Antibody substitutions against a cohesin domain-containing protein

A threonine sits on a strand in the middle of our site, within hydrogen-bonding reach of the antibody's backbone. It belongs to the target, a cohesin domain-containing protein from Acidobacteriota, and our binder is an antibody Fv. Every structure here is predicted, and every verdict on binding is computed from those structures rather than measured.

The target: MTQPAGSTFAVNVLLTGAQNVYSVPLQVSYDPKVLQVVNVSNGGLLSQDGQAVALVHRDDEQSGALQITATRPPGSAGISGQGAVVTLTFMAKASGQSTLTISKGGAKDPSMQSLPVSGAVATVTVQ

The starting Fv: VH: DVQLQESGPGLVKPSQSLSLTCSVTGYSITSGGFWNWIRQFPGNKLEWMGYIRDDGSTRYNPSLKNRVSITRDTSKNQFFLKLNSVTAEDTARYYCTRIYAGFDYWGQGTLVTVSA VL: DIVMTQSQKFMSTSVGDRVSITCKASQNINTNLAWYQQKPGQSPKLLIYSASNRYTGVPDRFTGSGSGTDFTLTINNMKSEDLADYFCQQSNQYPFTFGAGTKLELK

HC and LC mark the binder's heavy and light chains, each numbered sequentially rather than by an antibody scheme. Residues with neither label belong to the target. We compare each mutant with the parent, the best design so far.

Does HC Y51F with LC N32I make a better binder than the start? No, it is predicted to be far poorer. In the parent, HC Tyr51 in CDR-H2 grazes Ala5, while LC Asn32 in CDR-L1 hydrogen-bonds to Gln3 and rests against Phe9. Both substitutions remove polar groups, but the mutant cannot be placed reliably, and we cannot apportion the blame.

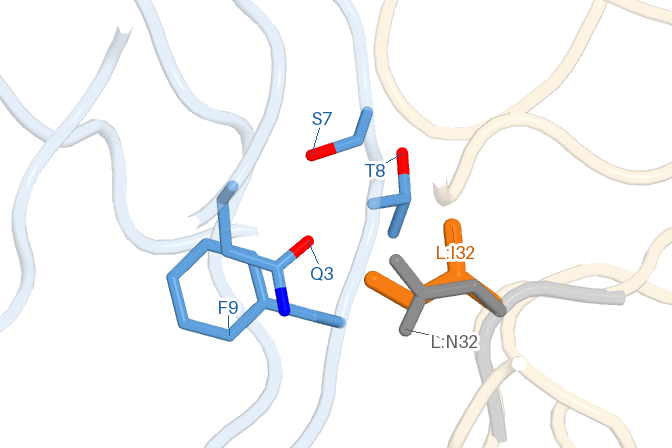
LC N32I overlaid on the parent's pose near Gln3 and Phe9, with the old side chain gray, the new one orange and target residues blue. The close-ups each come from a single predicted structure, whose polar contacts are dashed; a bond that most other predictions lack is treated as absent in the text.

Should we consider LC Y49R a downgrade? Yes, a severe one in the model. LC Tyr49, a framework residue, lies across Thr8, Val38 and Thr89. With arginine, no dependable binding arrangement emerges. These small, branched side chains probably suit a flat ring better than a flexible, charged chain.

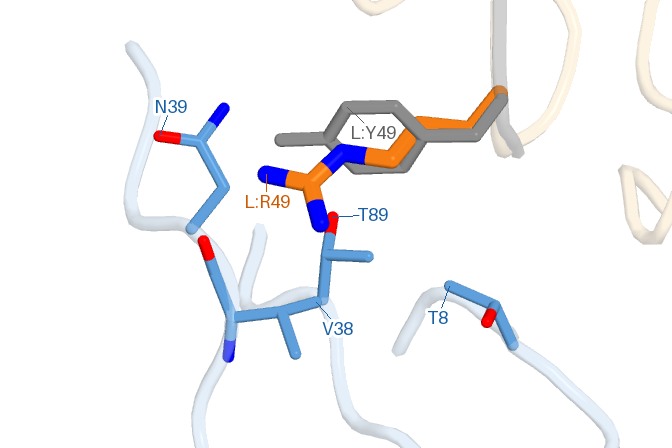
LC Y49R overlaid on the parent's pose beside Thr8, Val38 and Thr89.

Is HC A101S worse at binding than the parent? Yes, it is predicted to be worse. Alanine and serine both merely brush Thr8 from CDR-H3, so the contacts leave this loss unexplained.

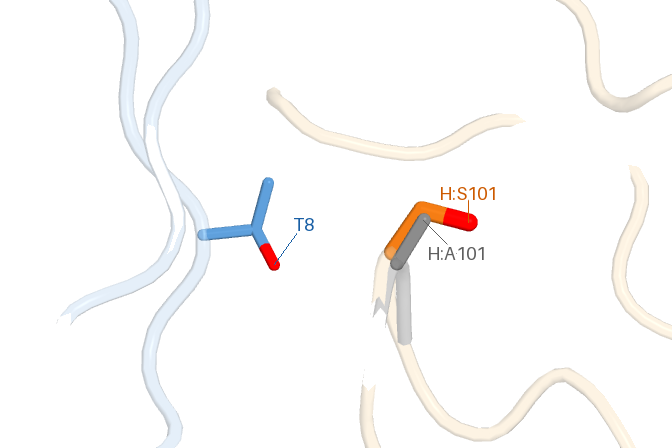
HC A101S beside Thr8.

How does LC S50T change binding? It boosts predicted binding, and this mutant becomes the parent. In CDR-L2, serine only skims Thr8, Phe9, Ala10 and Thr89. Threonine settles against Phe9, Ala10 and Thr89, and LC Asn53 gains a hydrogen bond to Asn39. The added methyl group plausibly fills a small gap while the hydroxyl is preserved.

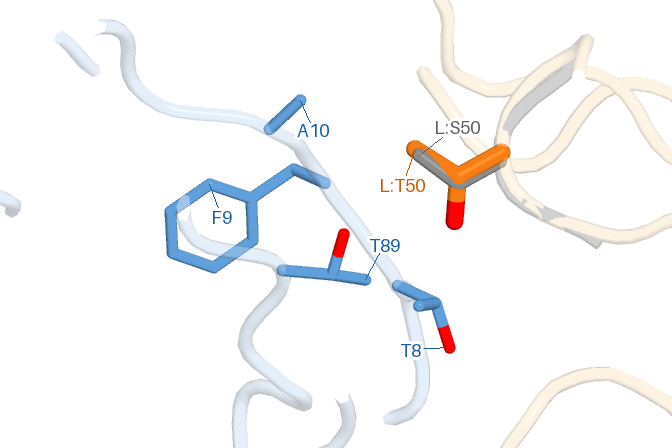
LC S50T with Thr8, Phe9, Ala10 and Thr89.

Is HC A101P a stronger or weaker binder than this new parent? Weaker, by prediction. Proline presses against Thr8 and Val38, which alanine hardly reaches, and HC Tyr100 gains a hydrogen bond to Gln36, but LC Asn53 loses its bond to Asn39. Perhaps closer packing cannot repay the constraint proline puts on the loop.

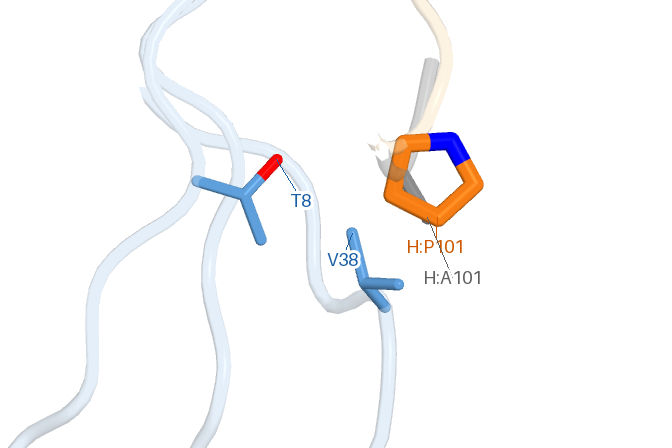
HC A101P beside Thr8 and Val38.

Would HC G32V with HC R53W be a step backward? No, it is a predicted step forward, and both join the parent. In CDR-H1, valine reaches Gln36 and Lys93, where glycine has no lasting contact. In CDR-H2, tryptophan trades arginine's hydrogen bond to the Lys93 backbone and its packing against Ala94 for glancing contacts. Meanwhile HC Tyr51 closes on Ala5 and bonds to its backbone, and HC Tyr100 bonds to Gln36. Valine's added nonpolar surface is a tempting explanation, but neither substitution is tested alone.

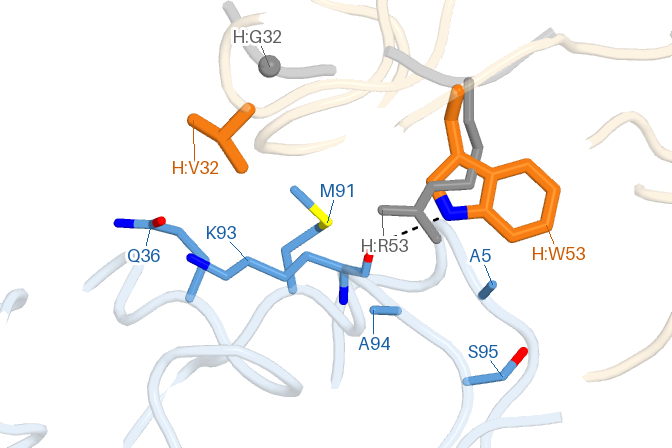
HC G32V and HC R53W with Ala5, Gln36, Lys93 and Ala94.

Do HC G33F and HC G102L together give a better binder? No, a much poorer one is predicted. Phenylalanine gives up glycine's faint touch on Met91. Leucine, in CDR-H3, leans against Thr8 but lacks the backbone hydrogen bond that HC Gly102 makes to it. Bonds from HC Tyr100 to Gln36 and from LC Tyr94 to the Gln127 backbone also vanish, suggesting that the added bulk shifts the whole fit.

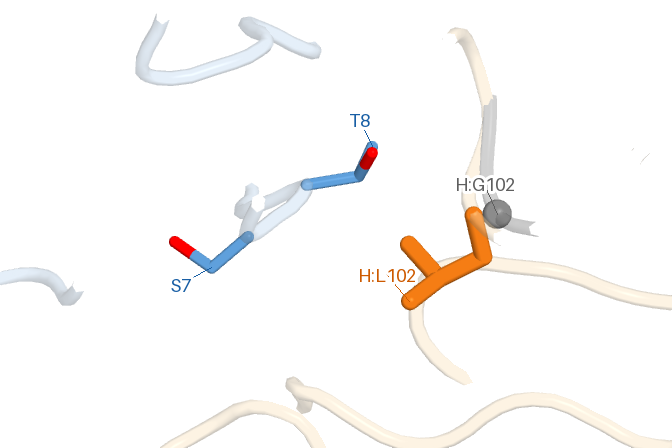
HC G102L beside Ser7 and Thr8.

Does HC Y51G with HC A101Y count as a downgrade? Yes, a large computed downgrade. Glycine removes the ring and hydroxyl that hold Ala5. The new tyrosine meets Val38 and bonds to Thr8 through its backbone, but HC Gly102 loses its own bond to Thr8, and HC Tyr100 its bond to Gln36. Either the hollow or the added bulk could be responsible.

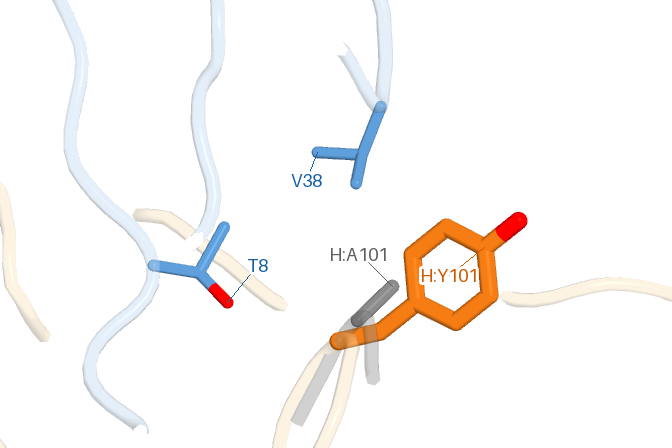
HC A101Y beside Thr8 and Val38.

Does LC T31I bind worse than the parent? Yes, far worse in the prediction. Both side chains only graze Ala10, so the local contact explains little. Elsewhere, HC Val32 leaves Lys93, LC Asn32 leaves Phe9, and HC Gly102 loses its bond to Thr8, hinting at an indirect effect of altering CDR-L1.

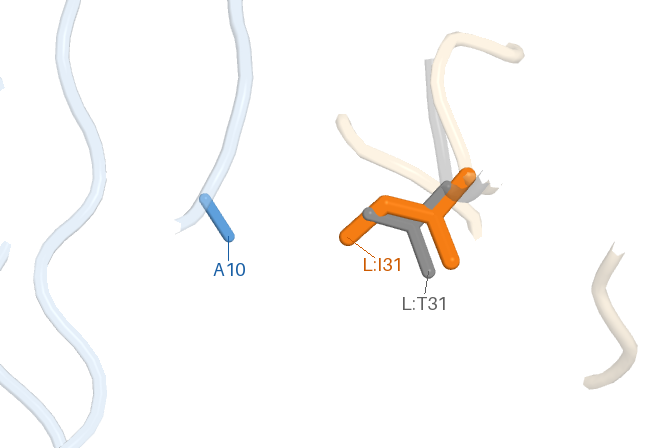
LC T31I beside Ala10.

What does HC D54M do to binding? It sharply erodes predicted binding. Neither residue keeps a contact with the target, yet the distant LC loses contacts with Thr8, Ala10 and Gln127. Aspartate may help shape CDR-H2, though the contacts cannot establish that.

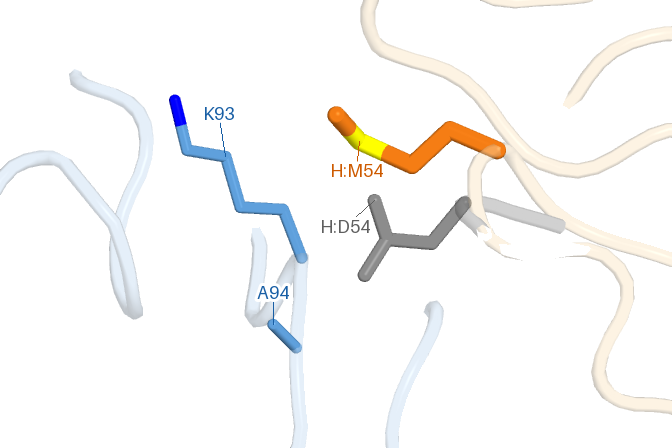
HC D54M with Lys93 and Ala94.

Is the mutant carrying HC F34Y and HC I99Y stronger or weaker? It is expected to be much weaker. In the parent, HC Phe34 nestles among Ala5, Gly6, Met91, Ala92 and Lys93, while HC Ile99 covers Gly6. The mutant yields no trustworthy complex. Crowding around Gly6 is a reasonable guess, since both side chains grow.

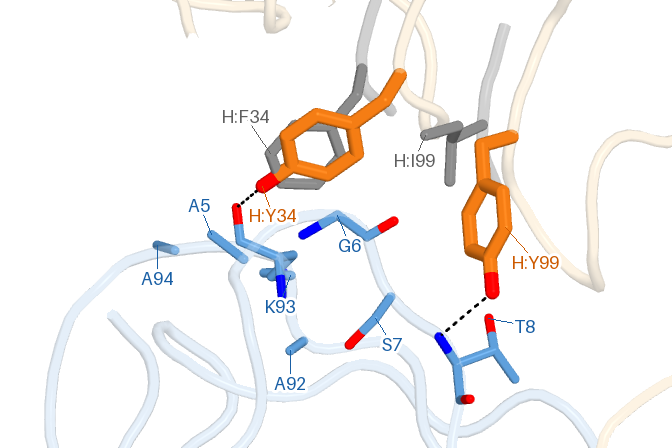
HC F34Y and HC I99Y with Ala5, Gly6, Ala92 and Lys93.

Would HC I99T with HC G102T set this binder back? No, the model has it moving forward, and both pass into the parent. HC Thr99 keeps isoleucine's contact with Gly6, and HC Thr102 keeps glycine's backbone bond to Thr8. HC Tyr100 gains packing against Val38, although the LC gives up some against Thr8, Phe9 and Thr89. The pair may seat CDR-H3 better, but we cannot credit either alone.

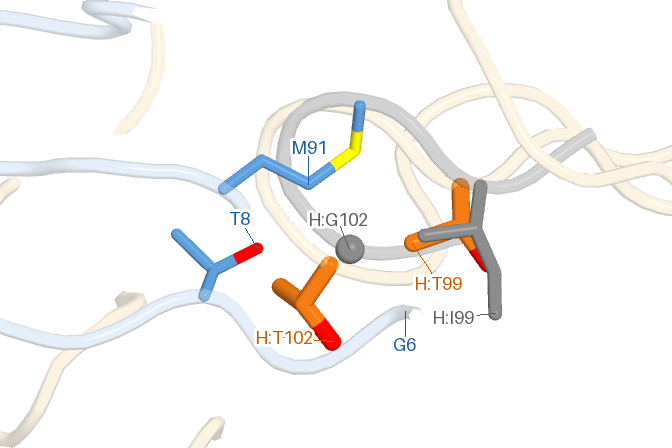
HC I99T and HC G102T with Gly6, Thr8 and Met91.

Is LC N53I with LC N92G a better binder than that parent? No, they are predicted to be on par, so the parent stays. Isoleucine exchanges a hydrogen bond to Thr89 for light contact with Asn39, Ser41 and Thr89, and LC position 92 in CDR-L3 skims Pro4 either way. LC Tyr49 regains Thr8, which may offset the lost bond.

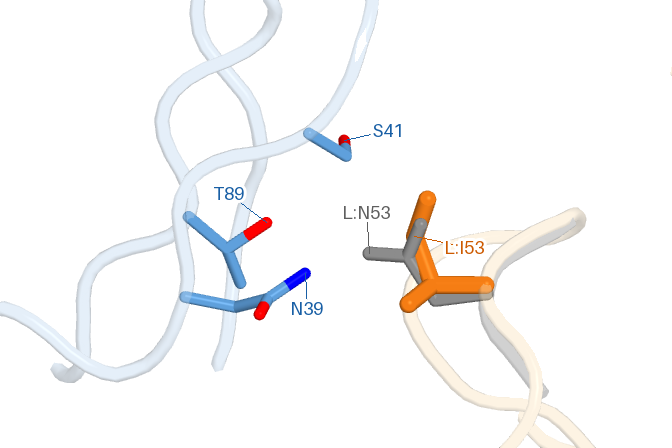
LC N53I with Asn39, Ser41 and Thr89.

Should LC N92G with LC Y94L be called a downgrade? No, it is computed to be a lateral move, and neither is kept. Glycine again skims Pro4. Leucine preserves tyrosine's packing against Pro4 but cannot supply its hydrogen bond to the Ala5 backbone. Neighbours adjust, with LC Phe96 moving from Pro4 to Gly6, so that bond appears dispensable here.

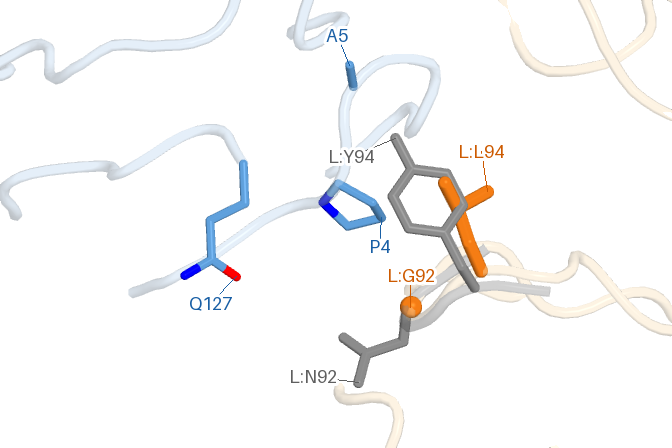
LC Y94L and LC N92G with Pro4, Ala5 and Gln127.

Is LC Y49D worse at binding? Yes, it is modelled as far worse. Short, charged aspartate loses the ring's packing against Val38 and Thr89. LC Asn53 switches its bond from Thr89 to Asn39, and HC Trp53 loses a bond to the Lys93 backbone that it makes in this parent. With both charges faring badly here, the missing ring is the likely cause.

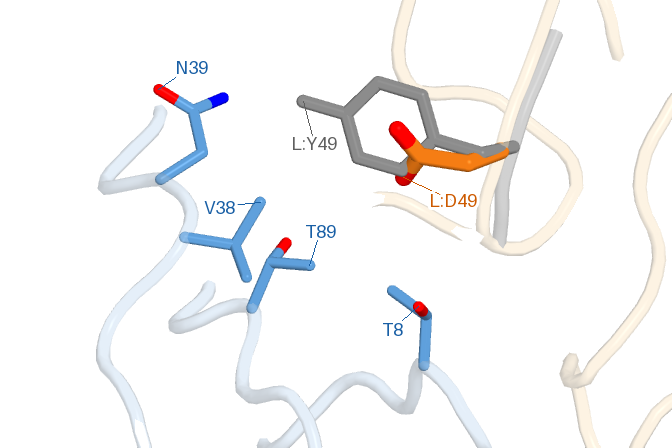
LC Y49D with Thr8, Val38, Asn39 and Thr89.

How do LC N30D and LC N53I together affect binding? They leave predicted binding as it is, and the parent stands. LC position 30 has no stable target contact before or after, and isoleucine again forfeits the hydrogen bond to Thr89. That bond seems to contribute little overall.

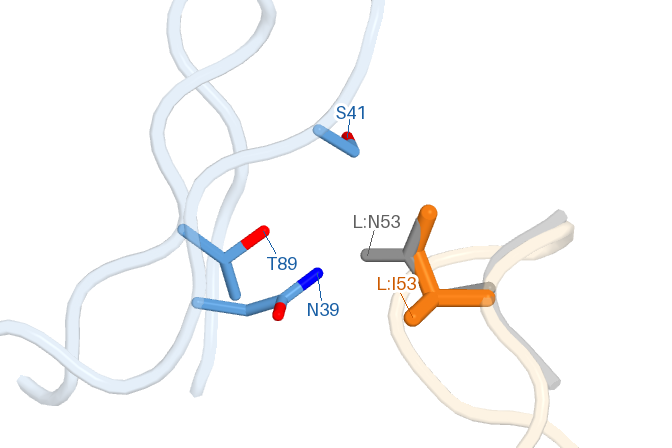
LC N53I beside Asn39, Ser41 and Thr89.

Does HC G33P make the binder stronger or weaker? Weaker, the prediction says. Proline rests against Met91 and Lys93, whereas glycine only brushes Met91. However, HC Val32 and HC Tyr100 lose their respective packing and hydrogen bond with Gln36, and LC Thr50 leaves Ala10. Glycine may permit a loop shape that other residues disturb.

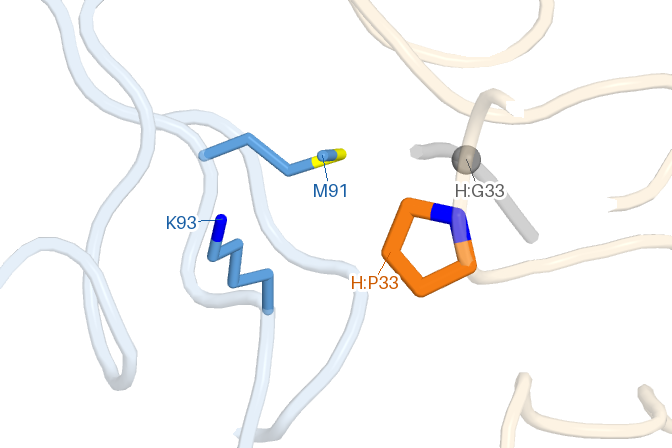
HC G33P beside Met91 and Lys93.

The best design overall carries LC S50T with HC G32V, R53W, I99T and G102T. Its interface is modelled with confidence, and it is predicted to bind far better than the start.

Its sequence: VH: DVQLQESGPGLVKPSQSLSLTCSVTGYSITSVGFWNWIRQFPGNKLEWMGYIWDDGSTRYNPSLKNRVSITRDTSKNQFFLKLNSVTAEDTARYYCTRTYATFDYWGQGTLVTVSA VL: DIVMTQSQKFMSTSVGDRVSITCKASQNINTNLAWYQQKPGQSPKLLIYTASNRYTGVPDRFTGSGSGTDFTLTINNMKSEDLADYFCQQSNQYPFTFGAGTKLELK

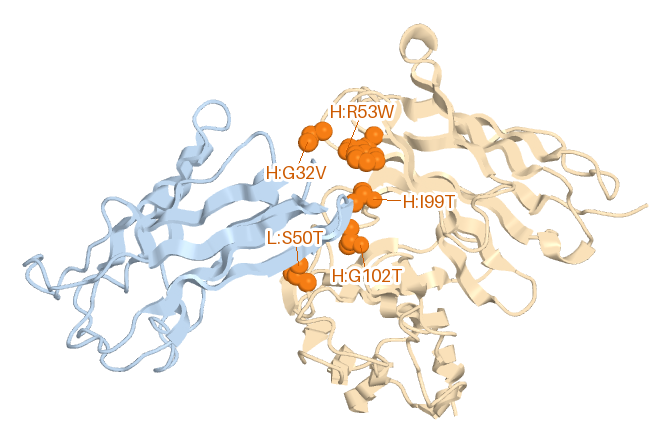
The whole final complex, with the target pale blue, the binder pale orange and side chains that differ from the start as orange spheres.

So what does this target want? The predictions favor a CDR-H3 that hydrogen-bonds to Thr8 through the backbone of HC Tyr100 and HC Thr102, with aromatic rings around it: HC Tyr100 at Gln36 and Val38, LC Tyr49 at Val38 and Thr89, HC Phe34 between Gly6 and Lys93, and HC Tyr51 at Ala5. Of these rings, only LC Tyr49 is tested alone. They also favor compact, branched side chains: threonine at LC 50 against Phe9 and Ala10, threonines together at HC 99 and 102, and valine at HC 32 paired with tryptophan at HC 53. The side-chain hydrogen bonds of LC Asn53 and LC Tyr94 look negotiable.

The predictions disfavor charge at LC 49, the tested replacements for HC Gly33 and HC Ala101, and the combinations that add large side chains to CDR-H3. They also favor keeping LC Thr31 and HC Asp54, however little these touch the target.